# Tuning an antibody against a DUF3908 protein

The target is a DUF3908 family protein from the bacterium Priestia megaterium. The site in question is a patch of helices and loops where aromatic side chains sit among charged ones, and the binder is an antibody Fv, a pair of heavy and light variable domains.

Target sequence: MAYTFGEFKEEVKNRNFFGRQKYVSIVEDIQKLYDESTIKFFYPKNLTNDKEKELYIFFQDGYLLIQVDGQPQNKYQHYYCKPVSKTLVTSEYGVEELKVEFNNSQTLIFNDLADSNSEWRAEYTDYIKELYKII

Starting binder: VH: EVQLVESGGGLVQPGGSLRLSCAASGFIPAITFWHWVRQAPGKGLEWLGEIAADTGEKDYADSVKGRFTISADTSKNTAYLQMNSLRAEDTAVYYCARLVTGFGRKPREYWGQGTLVTVSS VL: DIQMTQSPSSLSASVGDRVTITCRASQDVLWFLAWYQQKPGKAPKLLIYSADTLESGVPSRFSGSGSGTDFTLTISSLQPEDFATYYCQQEWDDEFTFGQGTKVEIK

A model of the two together, with the target as the first chain:
């Protein structure tokens, strides 16, 4: 089952969620700049580890990347692109990695362990599987 | 069922140090935050700090910043409060609390029963 | 840090009364406000989070309202087991401060 932007929004509002103030402003910005009903998929890299946070939001016309920890300011980049190929790496334990290549020469890699940690790996395996289905 | 057990409290002289532990039992596959809260005899609750166990991010109350350190060992499902340079006003019951949430799960909050720290003047 | 001021410091009420406790933040905390109940010798128990959302298992006679700087906890019909001290806590900034508490005594 995939983790949705709606669930992320609710969790950001409710309790101590990963340096909450920065994510509240991000949710508010997305609500001002986008129609939430157009969001096809939400994938948050690094929420459960100490790497720089990257939030991916997929739309019909491409994807939005939000870089949370890269600068004093958040950076929002909307890429207008279509997938041209997708590659799934699996093991006996399930989906491990998805690589997506786009017609604008962008390449995205989603990895269950690298994007999370050992505790959350299984959930990210499911998120990658669901992303593969819709992209 | 999740239970939290604090340990490590006791009597200590001013200027001394103590390390409190808070061990969780039971399985919780969720994003975890550990909080430390204290209550001096006859007084209200005072939040001391938190650690996000998954990321290692920490925050402290100004009253204890620089003297207290929060840490967590996810493999042992345990949080720690290292208290240094203790003062008489640090005498209190110390509670740990564990907030679990994330990825579509309902938030749940668990509290220990507290451990007494007495700093003799 | 953000200061949280509760009113009243204590109150006495009868079973069945409507009880109202207020909490004021020194600066805007949006809806990041929790209410706790604590009985003597026990750990605090979360009642309400996000200003108005009841924690699982909390009786519906408890309700929370407010946003920004002014918040209210209401017990619509006080029960004998509601004799306790109540605390608000803001969770907006990086220091999650409690109010000083409100002691509710039953006449």
């Amino acid at each position: 089952m995939a983790y949705t932007f709606g669930e992320f929004k609710e969790e950001v509002k409710n309790r101590n969620f990963f340096g909450r103030q920065k994510y509240v402003s991000i949710v508010e910005d997305i609500q001002k700049l986008y129609d939430e009903s157009t969001i096809k998929f939400f994938y948050p890299k690094n929420l459960t580890n100490d790497k720089e946070k990257e939030l991916y939001i997929f739309f019909q016309d491409g994807y939005l990347l939000i870089q949370v920890d890269g600068q004093p300011q958040n950076k929002y980049q909307h890429y207008y692109c279509k997938p041209v190929s997708k590659t799934l790496v699996t093991s006996e334990y399930g989906v491990e990695e998805l690589k997506v290549e786009f017609n604008n020469s962008q390449t995205l890699i989603f990895n269950d362990l690298a994007d999370s940690n050992s505790e959350w790996r299984a959930e990210y395996t499911d998120y990658i599987k669901e992303l593969y289905k819709i992209i | 069922e999740v239970q939290l057990v604090e340990s490590g409290g006791g009597l200590v002289q001013p200027g001394g140090s103590l390390r409190l532990s808070c061990a969780a039992s039971g399985f919780i596959p969720a994003i975890t935050f550990w909080h430390w809260v204290r209550q001096a005899p006859g007084k209200g609750l005072e939040w001391l700090g938190e650690i996000a166990a998954d990321t290692g991010e920490k925050d402290y109350a100004d009253s204890v910043k620089g003297r207290f350190t929060i840490s967590a060992d996810t493999s042992k499902n345990t949080a720690y409060l290292q208290m240094n340079s203790l003062r008489a006003e640090d005498t209190a019951v110390y509670y740990c609390a564990r907030l679990v949430t994330g990825f579509g799960r309902k938030p749940r909050e668990y509290w220990g029963q507290g451990t007494l720290v007495t700093v003799s003047s | 840090d953000i200061q949280m001021t509760q009113s009243p410091s204590s109150l006495s009420a009868s079973v069945g009364d409507r009880v109202t406790i207020t909490c004021r933040a020194s600066q805007d905390v949006l809806w990041f406000l929790a209410w706790y109940q604590q009985k003597p010798g026990k750990a605090p128990k979360l009642l309400i989070y996000s200003a108005d959302t009841l924690e699982s298992g909390v009786p519906s006679r408890f309700s929370g309202s407010g946003s920004g700087t002014d918040f209210t906890l209401t017990i619509s019909s006080l029960q004998p087991e509601d004799f306790a001290t109540y605390y608000c806590q803001q969770e907006w900034d990086d220091e999650f401060t409690f109010g000083q508490g409100t002691k509710v005594e039953i006449k």

Binder residues carry the prefix H: or L: for the heavy or light chain, and target residues have no prefix. Numbering runs sequentially along each chain. All structures and binding changes here come from computational prediction, and none was measured in the lab.

In the starting model, the heavy chain covers Phe17, Phe18 and Trp120, with the acidic Glu119 and Glu123 nearby. The light chain faces a more basic stretch that includes Lys13, Arg15 and Arg20. Each trial makes one or more substitutions in the incumbent, the best design so far, and is judged against it.

## Trial 1: L:A34Y

L:Ala34, in CDR-L1, only grazes Arg15. Introduce L:A34Y and what you get is a decline in predicted binding, so the starting design stays.

The variant cannot be placed on the target with confidence, leaving its contacts unknown. Arg15 is already surrounded by binder side chains, and there may be no room for a tyrosine ring.

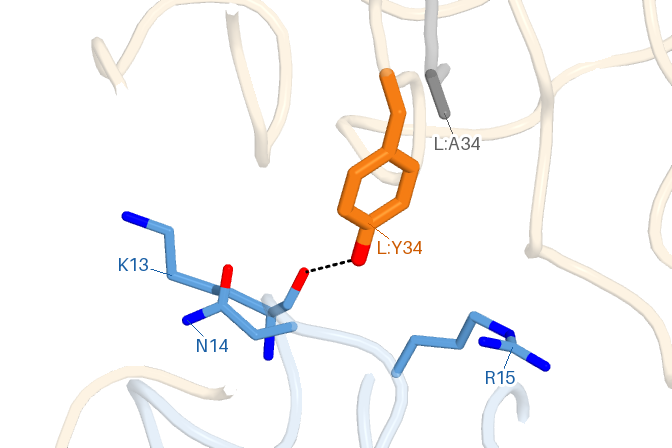
L:A34Y near Lys13, Asn14 and Arg15, with the old side chain in gray, the new one in orange and target residues in blue. In every panel, a dashed line is a polar contact in that particular model; the text goes by what most predictions agree on, which may be fewer bonds.

## Trial 2: L:F32W

L:Phe32, also in CDR-L1, rests against Lys13, Arg20 and Val24. After L:F32W, the binder is predicted to hold the target more loosely than the incumbent does, and the substitution is dropped.

Again there is no reliable pose to inspect. Tryptophan is still aromatic, but its larger ring system may not fit a space that suits phenylalanine.

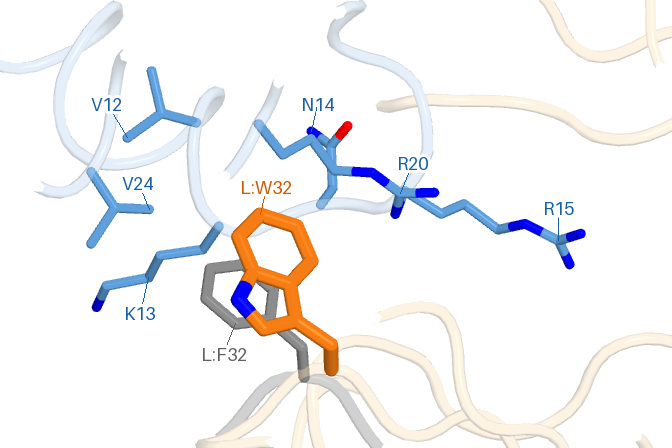
L:F32W with Lys13, Arg15, Arg20 and Val24 among the surrounding target residues.

## Trial 3: H:T101V

H:Thr101, in CDR-H3, makes only glancing contact with Trp120. Under H:T101V, the computed affinity moves downward, and threonine stays.

The modelled complex is too uncertain to read. Valine is about the size of threonine but has a methyl in place of the hydroxyl, which suggests that the polar group matters.

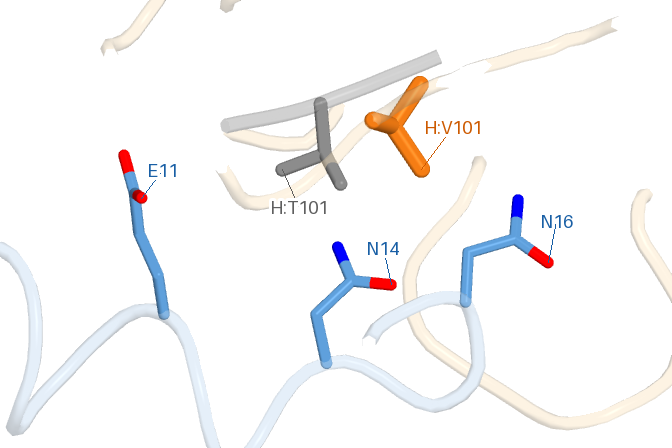
H:T101V shown with Glu11, Asn14 and Asn16.

## Trial 4: H:V100N

Next door in CDR-H3, H:Val100 has no lasting contact with the target. Per the model, binding after H:V100N moves upward relative to the incumbent, and this variant takes over.

The asparagine does not settle against the target either. Elsewhere, H:Phe103 loses its contact with Leu47 and its backbone hydrogen bond to Glu11, and H:Arg105 loses its salt bridge to Glu123. These changes do not explain the gain, though an effect on loop shape is possible.

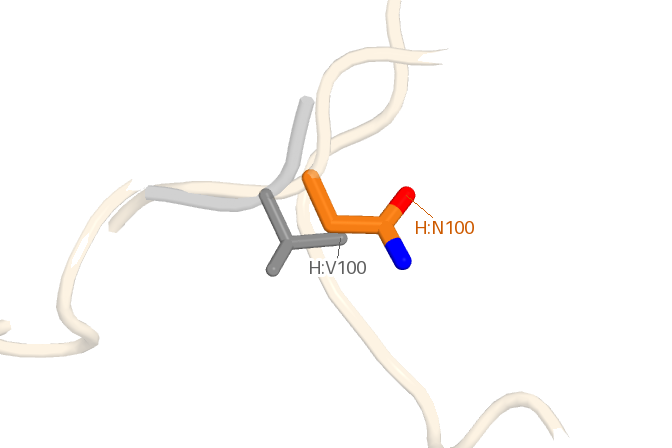
H:V100N, with no target residue close enough to be drawn.

## Trial 5: H:T101M

In the new incumbent, H:Thr101 lies against Asn16 and hydrogen-bonds to it. Introduce H:T101M and you get a steep decline in predicted binding, so the variant is discarded.

Methionine reaches Glu11 and Phe17 instead, while H:Leu99 meets Asn16 and H:Phe103 regains its backbone bond to Glu11. The new contacts evidently do not compensate. Both valine and methionine remove the hydroxyl, so a small hydrogen-bonding side chain seems to suit this position.

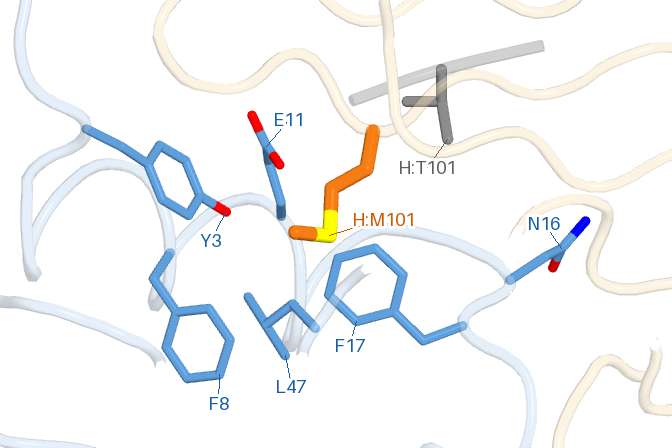
H:T101M among target residues including Glu11, Asn16 and Phe17.

## Trial 6: H:P29K + H:E50K + H:R105Q

H:Pro29 in CDR-H1 brushes Glu119 and Trp120, H:Glu50 in CDR-H2 sits against Phe18, and H:Arg105 in CDR-H3 leans on Trp120. After these substitutions, the binder is expected to hold on more tightly than the incumbent does. All three are carried forward.

H:Lys29 lies along Glu119 and Trp120, hydrogen-bonds to the Glu119 backbone and forms a salt bridge with Glu123. H:Lys50 still touches Phe18, while H:Gln105 merely skims Glu11. A long, positive side chain is a natural partner for an aromatic ring flanked by acids, but this trial cannot divide the credit among the substitutions.

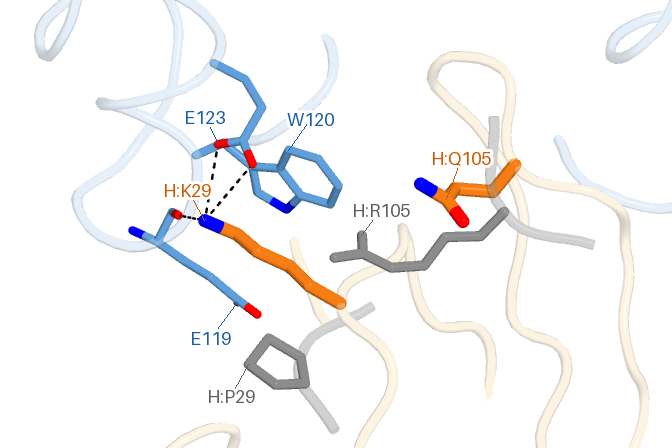
H:P29K + H:R105Q shown with Glu119, Trp120 and Glu123.

## Trial 7: H:A30W

H:Ala30, in CDR-H1, is just within reach of Trp120. Under H:A30W, the modelled affinity moves sharply downward, and alanine is retained.

The new ring does press against Trp120, as does H:Asp54, and H:Thr74 gains a hydrogen bond to Glu119. However, H:Phe103 loses Thr48 and Tyr124, and H:Gly104 loses its backbone bond to Glu11. The added bulk probably buys local contact at the cost of unseating CDR-H3.

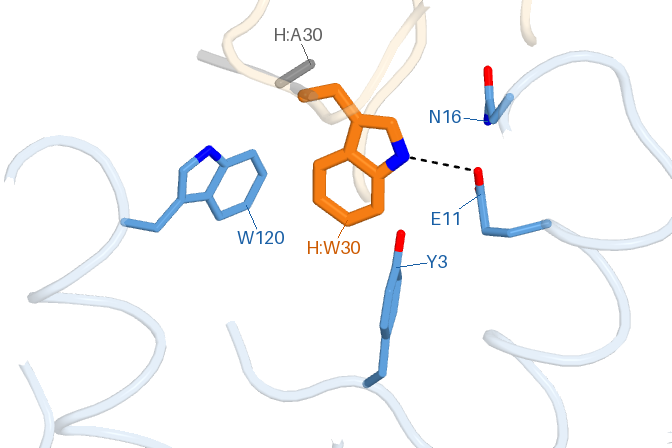
H:A30W shown with Tyr3, Glu11, Asn16 and Trp120.

## Trial 8: H:K29R + H:T101D + L:S50G

H:Lys29 engages Glu119, Trp120 and Glu123, H:Thr101 hydrogen-bonds to Asn16, and L:Ser50 in CDR-L2 lightly touches Lys13 and Asn14. Per the model, binding after this combination falls far below that of the incumbent, which stays in place.

Arginine preserves the salt bridge and backbone hydrogen bond. H:Asp101 gives up Asn16 for faint contact with Arg15 and Trp120, and L:Gly50 has no stable partner. L:Asp94 gains a bond to the Gly19 backbone, but H:Phe103 loses Tyr124, L:Tyr49 loses Arg15, and L:Trp31 loses its bond to the Lys13 backbone. Replacing H:Thr101 is a plausible cause given the earlier trials, although it is not isolated here.

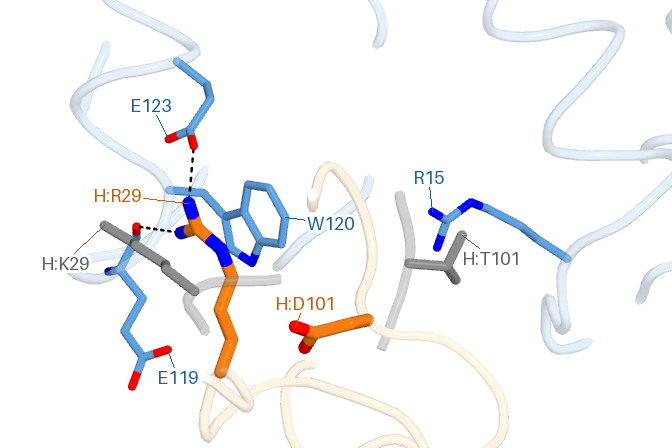
H:K29R + H:T101D near Arg15, Glu119, Trp120 and Glu123, with the old binder laid onto the new pose.

## Trial 9: H:D54E

H:Asp54, in CDR-H2, touches Thr48, hydrogen-bonds to Trp120 and sits near the similarly charged Glu119. Introduce H:D54E and what you get is an improvement in predicted binding, making this the new incumbent.

Glutamate keeps the Thr48 contact, remains near Glu119 and drops the hydrogen bond, so its own contacts offer no explanation. Around it, H:Ile31 shifts from Trp120 to Phe18, H:Lys50 and H:Ala52 leave Phe18, and H:Leu99 and H:Thr101 settle against Phe17. The longer side chain may allow a better fit around these phenylalanines.

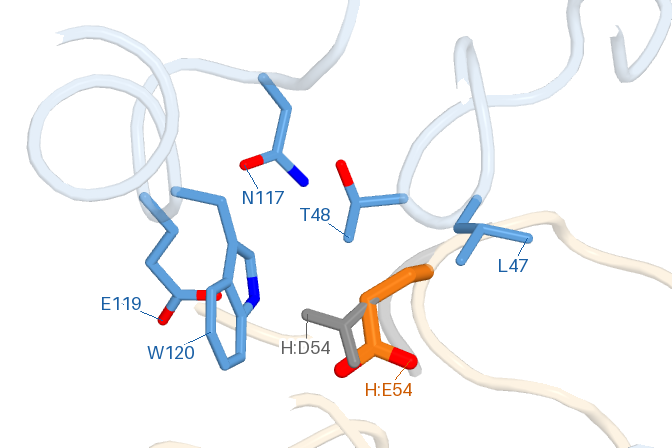
H:D54E shown with Leu47, Thr48, Asn117, Glu119 and Trp120.

## Trial 10: H:A30S + H:L99F + L:W92M

H:Ala30 grazes Trp120, and H:Leu99 in CDR-H3 rests on Phe17. L:Trp92 in CDR-L3 covers Gln21 and Val24, with a backbone hydrogen bond to Gln21. After these substitutions, the binder is predicted to hold on far more loosely than the incumbent does, and none is kept.

H:Ser30 still only grazes Trp120, H:Phe99 contacts Arg15 instead of Phe17, and L:Met92 keeps Gln21 but loses Val24. The heavy chain gains contacts with Thr48 and Phe18, but H:Pro107 leaves Phe17 and L:Phe32 leaves Arg15 and Asn16. Poorer hydrophobic coverage of Phe17 and Val24 may be responsible, though no single substitution can be blamed.

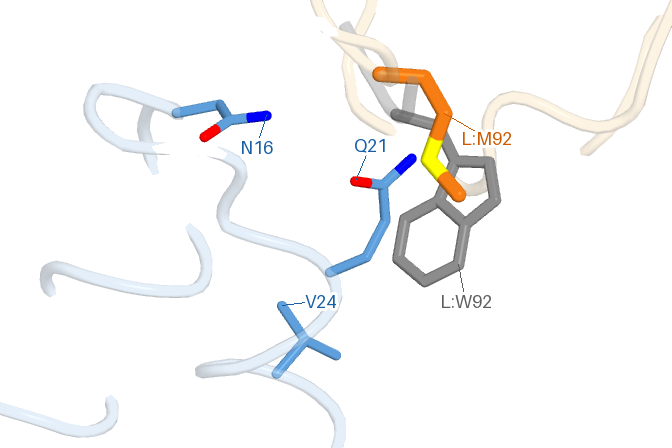
L:W92M shown with Asn16, Gln21 and Val24.

## Trial 11: H:K29I

H:Lys29 stretches across Glu119, Trp120 and Glu123, bonding to the Glu119 backbone and pairing with the charge of Glu123. Under H:K29I, the computed affinity drops steeply, so lysine stays.

Isoleucine retains only Trp120. Elsewhere, CDR-H2 residues replace H:Ile31 on Phe18, and H:Thr101 and H:Pro107 lose Phe17. This lone substitution is the clearest evidence for the lysine: hydrophobic contact with Trp120 apparently cannot stand in for its reach and charged tip.

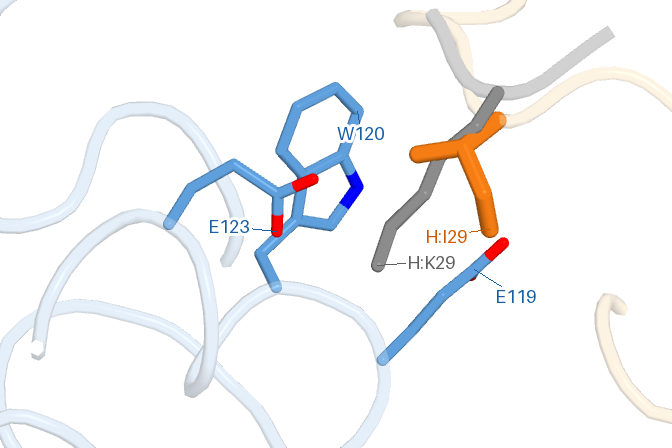
H:K29I beside Glu119, Trp120 and Glu123.

## Trial 12: H:K29Y + H:Q105K + L:W31R

H:Lys29 has the same partners as before, and H:Gln105 skims Glu11. L:Trp31 in CDR-L1 lies against Lys13 and hydrogen-bonds to its backbone. Per the model, binding after this set moves far downward, and the incumbent is unchanged.

No trustworthy pose emerges, so any explanation is tentative. Tyrosine cannot reproduce the salt bridge to Glu123, and L:Arg31 would bring a positive charge close to Lys13. The effect of H:Q105K cannot be separated from these.

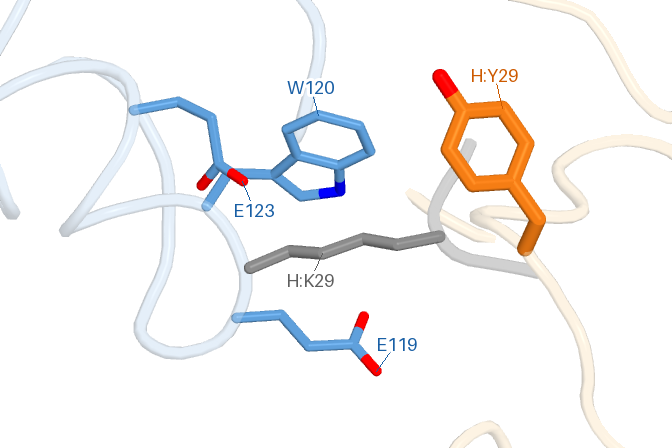
H:K29Y near Glu119, Trp120 and Glu123, with the variant laid onto the earlier design's pose.

## Trial 13: H:T55S + H:L99T + L:D93E

H:Thr55 in CDR-H2 contacts Asn49, H:Leu99 rests on Phe17, and L:Asp93 in CDR-L3 brushes Gln21. Introduce these substitutions and you get a decline in modelled binding, so they are set aside.

H:Ser55 makes only faint contact with Asn49 and Asp50, H:Thr99 has no consistent partner, and L:Glu93 still just brushes Gln21. L:Phe32 and L:Trp92 pick up Arg20, but L:Phe32 loses Arg15 and Asn16, and H:Pro107 loses Phe17. The smaller heavy-chain residues plausibly leave gaps. Both replacements of H:Leu99 coincide with lost Phe17 contact, though neither is tested alone.

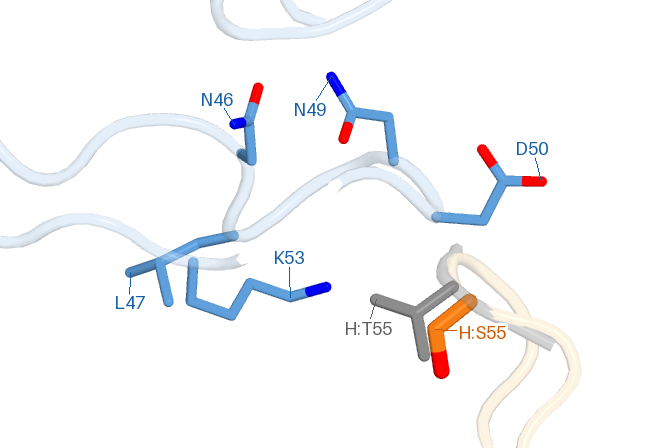
H:T55S among target residues including Asn49, Asp50 and Lys53.

## Trial 14: L:S50G

In the present incumbent, L:Ser50 hydrogen-bonds to the backbone of Asn14. After L:S50G, the binder is expected to grip the target more loosely, and serine is kept.

Glycine makes no sustained contact. The heavy chain shifts too: H:Phe33 and H:Leu99 lose Phe17, H:Phe33 gains Asn16, and H:Lys50 and H:Ala52 replace H:Ile31 on Phe18. The serine hydroxyl may help position the whole Fv, and its removal could also have contributed in trial 8.

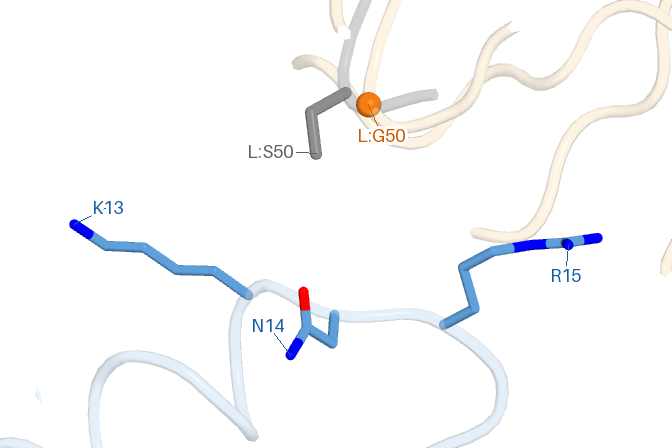
L:S50G beside Lys13, Asn14 and Arg15.

## The resulting design

The best design is the incumbent from trial 9, carrying H:P29K + H:E50K + H:D54E + H:V100N + H:R105Q. Its predicted binding is far better than that of the starting design, and its interface is modelled with confidence.

Final binder: VH: EVQLVESGGGLVQPGGSLRLSCAASGFIKAITFWHWVRQAPGKGLEWLGKIAAETGEKDYADSVKGRFTISADTSKNTAYLQMNSLRAEDTAVYYCARLNTGFGQKPREYWGQGTLVTVSS VL: DIQMTQSPSSLSASVGDRVTITCRASQDVLWFLAWYQQKPGKAPKLLIYSADTLESGVPSRFSGSGSGTDFTLTISSLQPEDFATYYCQQEWDDEFTFGQGTKVEIK

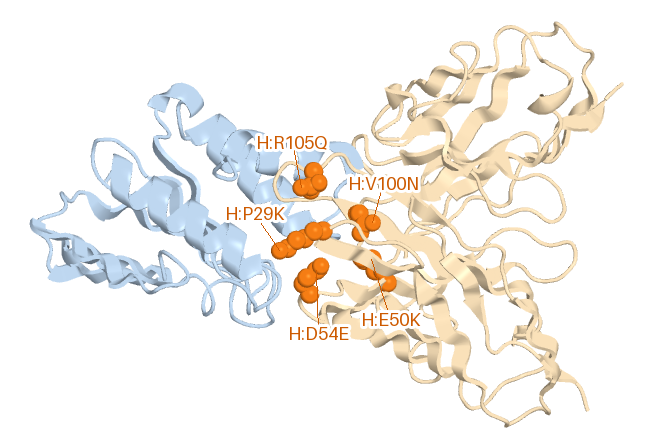
The whole final complex, with the target in pale blue, the binder in pale orange and side chains that differ from the start as orange spheres.

## What this target wants from a binder

The predictions favor a long, positive side chain at H:29, where lysine lies along Trp120 and reaches Glu119 and Glu123. Arginine makes similar contacts but appears only in an unfavorable combination. They also favor small hydroxyl-bearing residues at H:Thr101 and L:Ser50, glutamate over aspartate at H:54, and asparagine over valine at H:100. The last two preferences may act indirectly.

Aromatic and aliphatic residues carry much of the modelled interface. H:Phe103, never substituted here, nestles among Tyr3, Leu47, Thr48, Trp120, Tyr124 and Tyr127. H:Ile31, H:Phe33, H:Leu99 and H:Pro107 cover the Phe17 and Phe18 patch, while L:Trp31, L:Phe32 and L:Trp92 span Lys13, Gln21 and Val24. Acidic residues, also untested, meet the target's arginines: H:Glu109 and L:Glu91 pair with Arg15, and H:Asp59 and L:Asp94 with Arg20.

The predictions disfavor extra bulk at L:32, L:34 and H:30, an uncharged replacement for H:Lys29, and loss of the hydroxyl at H:101 or L:50. Above all, they favor designs that keep CDR-H3 seated and Phe17 covered, so any new contact should be weighed against what it displaces.